The binder, an antibody Fv, covers a surface of strands and loops on a Rieske domain-containing protein, where acidic side chains and a lysine border a hydrophobic patch. Every structure and binding outcome described here is computed, and none has been measured.

Target sequence: MKKITDVKDLKRGASINFEHEGKSYILVKTNNGRIVAYNSVCPHEGGEIVWDGALNKLLCECHLSIFNVDDGSVYKFSSVFDKMDNLTGLKLKIDDNQDIFLI

Starting design: VH: EVQLQESGPGLAKPSQTLSLTCSVTGSSVTSLRANWIRKFPGNKLEYMGYISRRGDTYYNPSLKSQISITRDTSKNHYYLQLNSVTTEDTATYYCARPKENMYPLDVWGTGTTVTVSS VL: DIVLTQSPASLPVSLGQRATISCRASKSLGSSGLLSLHWYQQKPGQPPKPLIYLASTLVSGVPARFSGSGSGTDFTLNIHPVEEEDAATYYCQHQEDRLLTFGGGTKLEIK

Predicted starting complex, target first:
């Protein structure tokens, strides 16, 4: 289990980028207070997935494909692709000390 | 507050390699991403390229054989290199990034002007 | 490849009047991705400054006399009433894939 951060250090509408075992991830506390994490590499061309708090969505920085933050499902995707896969949610644990771990 | 400042030679000769620096303060280049844009004497803007937070680069196809964008994490700089310049590369060069989200580009350096002439 | 065509190239306007700047895209924008159409102002000796993003959303701190509208291929920046400090060159900008494309610019002049 990798500790990512403490719940008190992650404000609503904020995101944290982190690395684990050479892979890149994004942790988000949504505007609704949900804590979610995804692989931060776009499924099709490897662009970075970034948090957009104004839209309450995740975006691919390169092609501006848009994903729902709550489940990683595709909201809207770039016209250059025939298909777009969903982002895969990661399992998290919050322990008694309010520390957030990647399982 | 993140700030960007370009610097360069001011003058270059045709066929030389142009080397420009974007100095960054207020955050690490490893936490940022950056774009290079130039403005020609006729006020046309041209997007040159991009470097991601992870250091991956993307170039305007019109420049792909000439351009290189790099960074130095210890000096906290971005670099632009443009090979085999001509007088048509005379421009003001900017580095720029979005402050939040992916858009718009709202953090720019003040620009550095390069004149390419014999 | 997307081309953004701005008109007019030069726009003389009197103080207090309305300035209307057009940006036309070579294909419809936003139908399958984010409507990435933004407007910038650039004054002499300064870098570009964003005014409007996502076609119609005003950047924080920009005066309400600036507004953006449009969809598909046709987009408009409006300035009303025009003030002296608005003398500048205005650019529309779109992102498709990893590339940013700028319009050719419109120079607004106070006559």

Numbering runs sequentially along each chain. At the start, heavy R33 and R53 pair with target E48, and heavy R33 also with target E61. Light L34 lies against target L64 and I66, while the light backbone hydrogen-bonds to target C62, K76 and S78.

## Trial 1: light CDR-L1 and CDR-L3

The substitutions are light G33S+L34E+S36D+R98P. Beforehand, the backbones of light G33 and R98 bond to target K76 and C62, respectively, light L34 covers target L64 and I66, and light S36 grazes target L64. Compared with the starting design, the predicted outcome is a large loss of binding. The variant cannot be placed reliably and is dropped. Carboxylates may suit the hydrophobic patch poorly, and proline cannot donate a backbone hydrogen bond, but the effects cannot be separated.

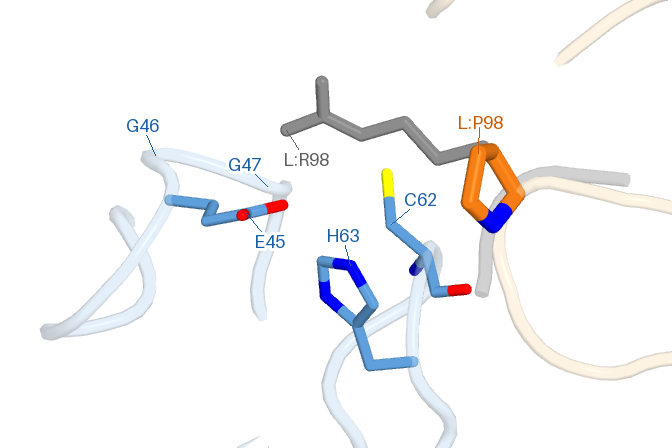
Light R98P overlaid on the earlier pose, with the old side chain gray, the new one orange and target E45, G46, G47, C62 and H63 blue. Only one of the repeated predictions is pictured each time, with dashes for its possible hydrogen bonds; the discussion ignores those that don't recur across predictions.

## Trial 2: light G33L

Light G33L replaces the glycine whose backbone bonds to target K76. The prediction reads as a loss for binding, and the starting design remains the current lead. No dependable pose emerges. The loop may need a conformation or a close approach that a side chain hinders.

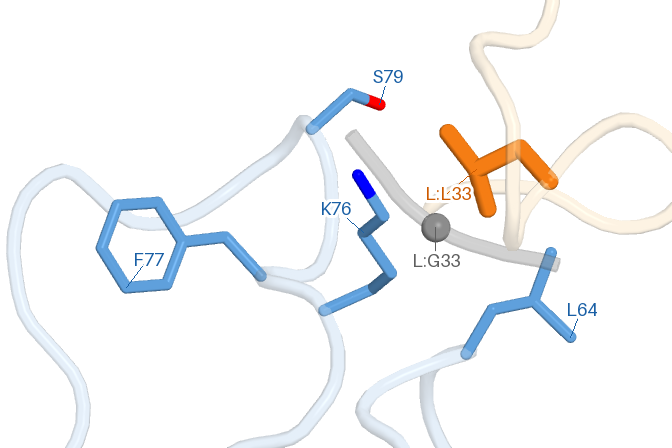
Light G33L with target L64, K76, F77 and S79.

## Trial 3: substitutions in both chains

This trial combines heavy M102S with light L35D+T57V+D97N. Heavy M102 rests on target V50, L59 and E61, and light D97 on target H63, whereas light L35 and T57 have no steady partner. Introduced together, the substitutions are a predicted improvement for binding, and all are carried forward.

The pose shifts. Light D35 forms a salt bridge with target K76, light V57 meets target L55, and light N97 hydrogen-bonds to target H63 and the C62 backbone. Heavy S102 only brushes target W51. Heavy N101 and Y103 leave target D52 and gain contact with target W51 and L64, respectively. The light S31 backbone gains a bond to target K76, while heavy R54 loses its bond to target G46. The new charge pair and packing plausibly help, though no single substitution can be credited.

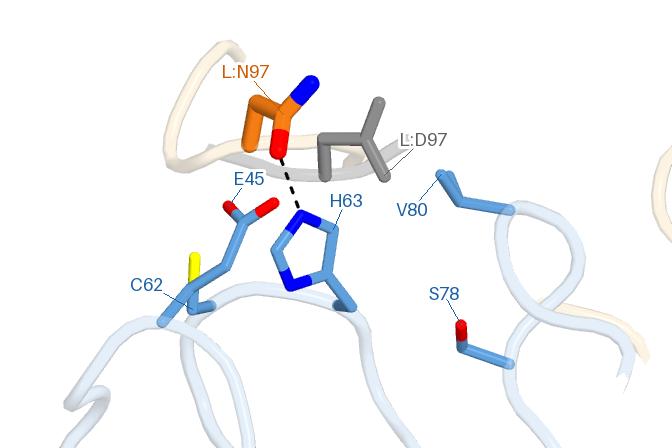
Light D97N with target E45, C62, H63, S78 and V80.

## Trial 4: light S36I

Light S36I enlarges a serine that now sits against target L64. The predicted outcome is a large loss of affinity, so serine stays. With no trustworthy pose to inspect, one inference is that a branched side chain does not fit here, even beside a hydrophobic partner.

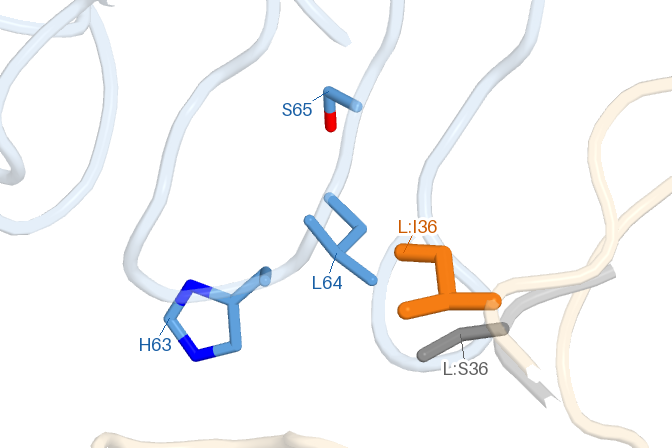
Light S36I overlaid on the earlier pose, with target H63, L64 and S65.

## Trial 5: light S32G

Light S32G removes a serine that has had no steady target contact since the pose shifted. Its computed consequence for complex formation is a gain, and the variant becomes the current lead. The glycine only grazes target K76, too little to explain the result. It may let CDR-L1 settle more easily around that lysine.

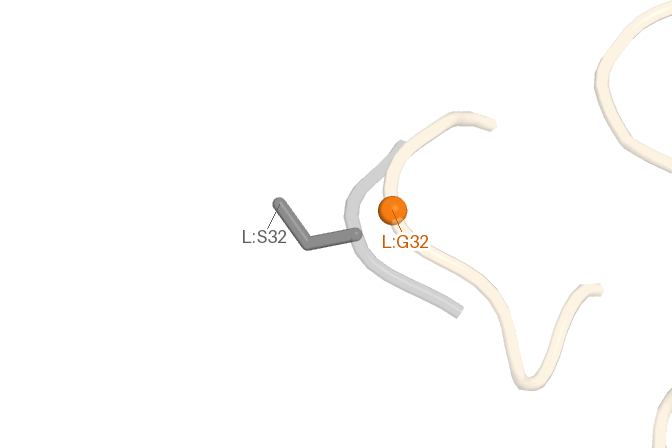
Light S32G, with no target residue near enough to be drawn.

## Trial 6: heavy R53D

Heavy R53D reverses the charge of a CDR-H2 residue that hydrogen-bonds to target N17 and forms a salt bridge with target E48. Versus the current lead, the variant is predicted to bind far worse and is discarded. Its placement is uncertain, but exchanging attraction to a glutamate for repulsion is a likely cause.

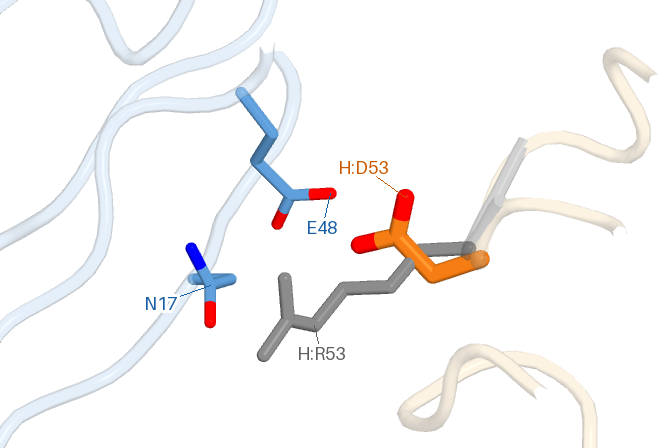
Heavy R53D overlaid on the earlier pose, with target N17 and E48.

## Trial 7: light S36G

Light S36G deletes the small side chain touching target L64. With the current lead as the comparison, the predicted binding outcome is a loss, and serine is kept. Glycine scarcely reaches the leucine, and heavy-chain contacts with target A14, S15 and N17 are also lost. Together with the isoleucine result, this suggests a snug space that serine fills well.

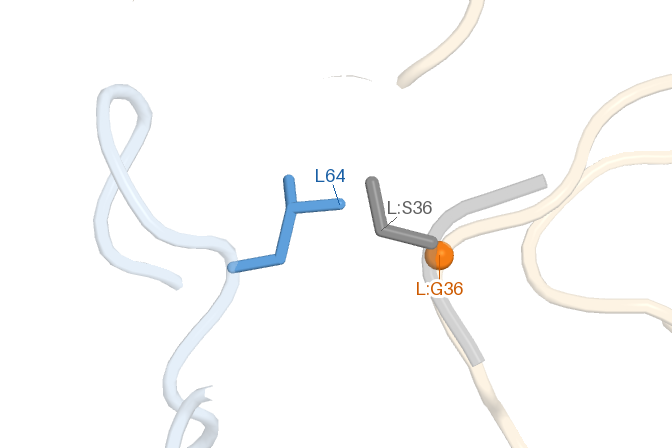
Light S36G with target L64.

## Trial 8: light L100Y

Light L100Y alters a CDR-L3 residue with no persistent target contact. It appears to leave predicted binding about the same and is not adopted. Tyrosine finds no steady partner either. Light R98 gains a hydrogen bond to the target G46 backbone as the light L34 backbone loses its bond to target K76, changes that may offset each other.

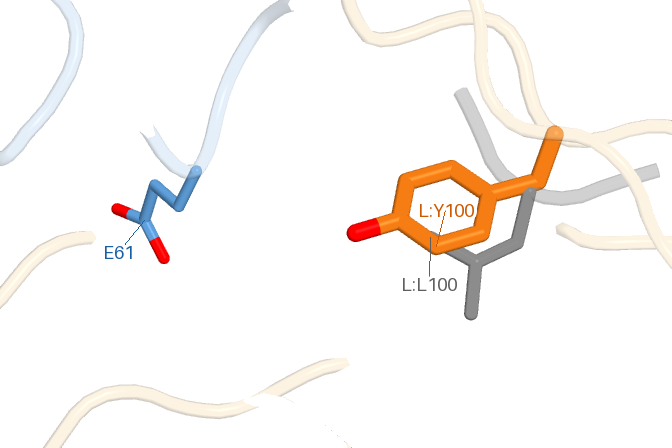
Light L100Y with target E61.

## Trial 9: light V57L

Light V57L lengthens the CDR-L2 side chain resting on target L55. In this binder, it is a setback for predicted binding, so valine remains. Leucine keeps the contact, and light R98 gains a bond to the target G46 backbone, but heavy N101 parts from target A14 and G53. The extra length may nudge the Fv enough to disturb CDR-H3.

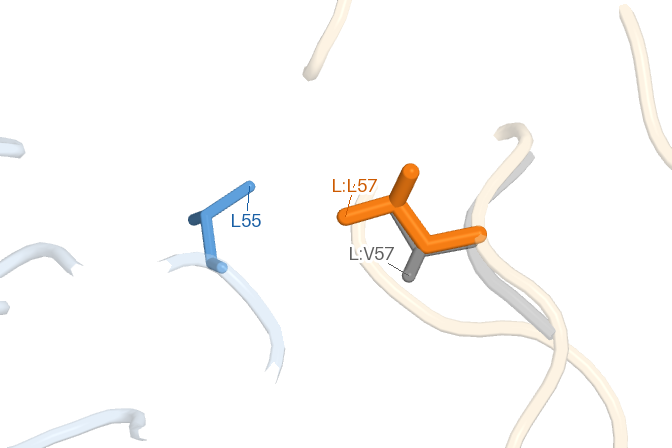
Light V57L with target L55.

## Trial 10: CDR-H3, CDR-L1 and framework

Heavy N101D+S102G accompanies light G33S+Y53H. Heavy N101 touches target A14 and W51 and hydrogen-bonds to target S15 and G53, while heavy S102 skims target W51. The light G33 backbone bonds to target K76, and light Y53, a framework residue, to target D52. The predicted result is a large loss of affinity, and the set is dropped. No reliable pose is available to apportion the loss, although several hydrogen bonds are at risk and light G33 has already proved sensitive.

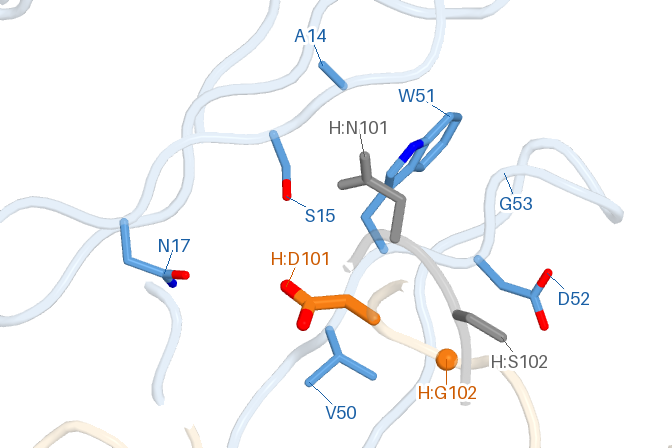
Heavy N101D+S102G with target A14, S15, N17, V50, W51, D52 and G53.

## Trial 11: heavy N101G with light substitutions

Heavy N101G joins light G32D+S36T+Y53R. Beforehand, heavy N101 bonds to target S15 and G53, and light G32, S36 and Y53 respectively graze target K76, touch target L64 and bond to target D52. For complex formation, the computed consequence is a large loss, and none is retained. The variant has no well-defined pose. The new charges look complementary to their neighbours, but losing the asparagine or crowding CDR-L1 may outweigh that; no substitution is isolated.

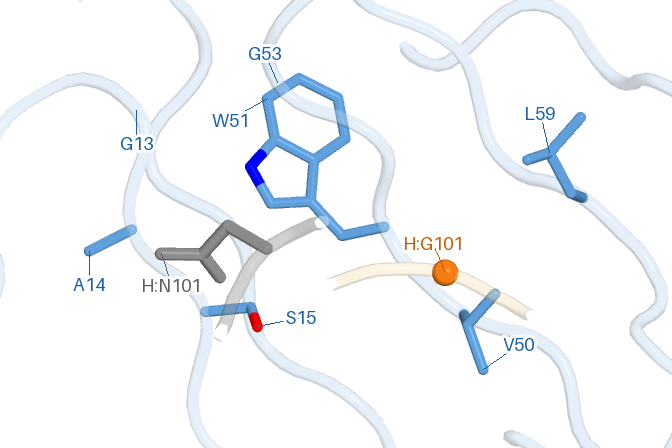
Heavy N101G overlaid on the earlier pose, with target residues including A14, S15, W51 and G53.

## Trial 12: heavy N101Y

Heavy N101Y changes only the asparagine lodged among target A14, S15, W51 and G53. Versus the current lead, this variant is expected to bind far worse, so asparagine stays. No convincing complex is obtained. The ring is probably too bulky for the site and unable to reproduce the compact amide's hydrogen bonds.

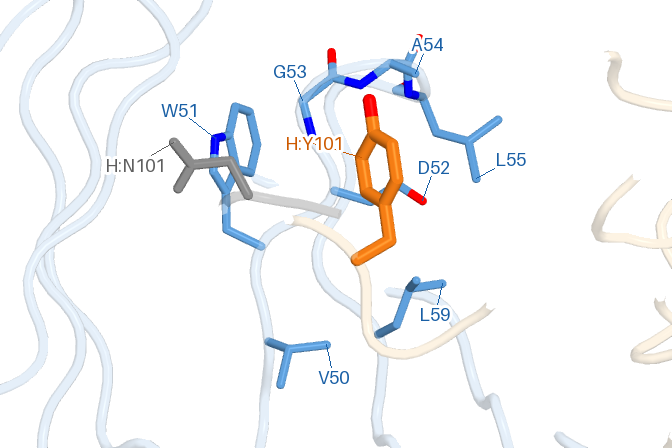
Heavy N101Y overlaid on the earlier pose, with target residues including V50, W51, D52 and G53.

## Trial 13: heavy Y50R

Heavy Y50R replaces a CDR-H2 tyrosine that leans on and hydrogen-bonds to target E61. Measured against no other change, the substitution leaves predicted binding level with the current lead, and tyrosine is kept. Arginine forms a salt bridge with the same glutamate, apparently trading one polar interaction for another of similar worth.

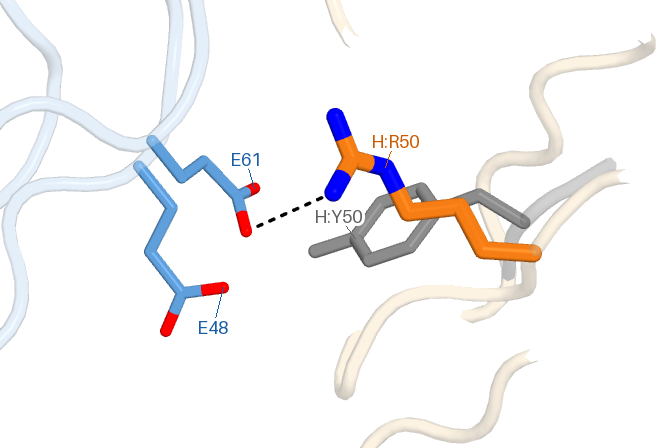
Heavy Y50R with target E48 and E61.

## Trial 14: heavy Y103L

Heavy Y103L removes the CDR-H3 ring lying across target L59 and L64. It reads as neutral for predicted binding and is not carried forward. Leucine retains target L64 alone. Heavy R53 and R54 gain salt bridges with target E19 and E48, respectively, while heavy Y50 loses its bond to target E61 and heavy N101 loses contacts with target A14 and S15. These exchanges may roughly cancel.

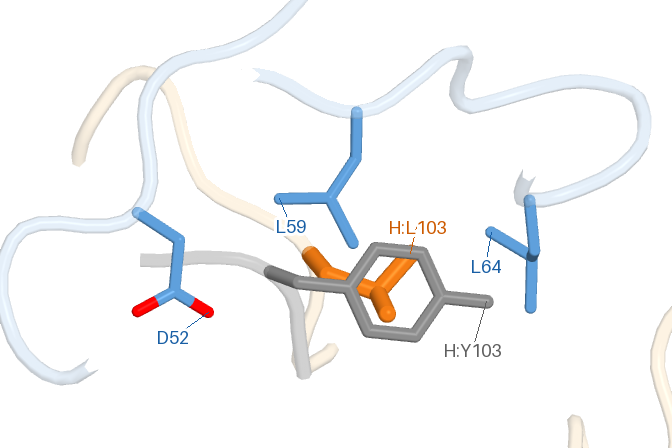
Heavy Y103L with target D52, L59 and L64.

## Trial 15: heavy L32A

Heavy L32A shortens a CDR-H1 residue that makes no steady contact with the target. Introduced into the current lead, it is a large improvement for predicted binding and is adopted. Alanine has no steady partner either. Heavy N101 exchanges contacts with target A14 and the S15 backbone for hydrogen bonds to target N17 and E48, heavy R53 settles against target E48, and heavy Y50 loses its bond to target E61. The effect seems indirect, perhaps because a smaller side chain lets neighbouring loops rearrange.

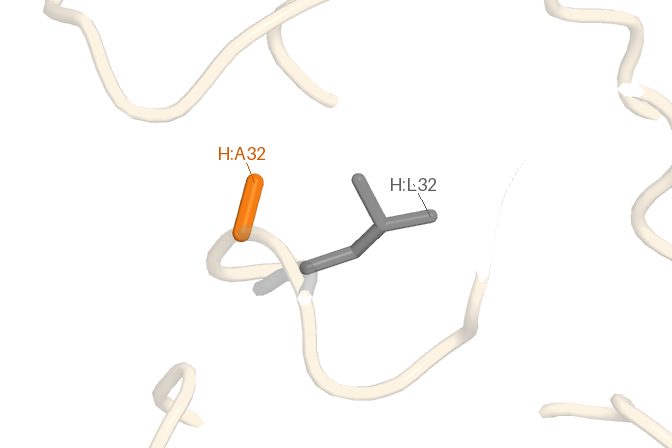
Heavy L32A, with no target residue near enough to be drawn.

## The resulting design

The best design overall carries heavy L32A+M102S and light S32G+L35D+T57V+D97N. Its interface is modelled with confidence, and it is predicted to bind far better than the start.

Final design: VH: EVQLQESGPGLAKPSQTLSLTCSVTGSSVTSARANWIRKFPGNKLEYMGYISRRGDTYYNPSLKSQISITRDTSKNHYYLQLNSVTTEDTATYYCARPKENSYPLDVWGTGTTVTVSS VL: DIVLTQSPASLPVSLGQRATISCRASKSLGSGGLDSLHWYQQKPGQPPKPLIYLASVLVSGVPARFSGSGSGTDFTLNIHPVEEEDAATYYCQHQENRLLTFGGGTKLEIK

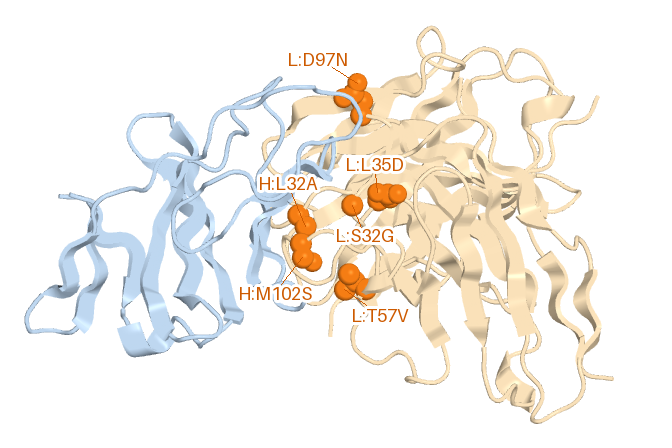
The whole final complex, with the target pale blue, the binder pale orange and side chains that differ from the start as orange spheres.

The predictions favor positive charge facing target E48 and E61, supplied by heavy R33, R53 and R54, and a compact polar residue at heavy 101. Around target K76, they favor backbone hydrogen bonds from a loop with glycines at light 32 and 33. Light D35 adds a salt bridge there, although its separate value is untested. Heavy Y103 and light L34, L54 and V57 cover the hydrophobic target residues L55, L59, L64 and I66. Light Y53 hydrogen-bonds to target D52, and light Q95 and R98 to the target backbone around C62.

Size also matters in these models, which prefer alanine to leucine at heavy 32, valine to leucine at light 57, and serine to glycine or isoleucine at light 36. Arginine at heavy 50 and leucine at heavy 103 are tolerated without benefit. The predictions argue against an acid at heavy 53 and against added bulk at heavy 101, light 33 or light 36.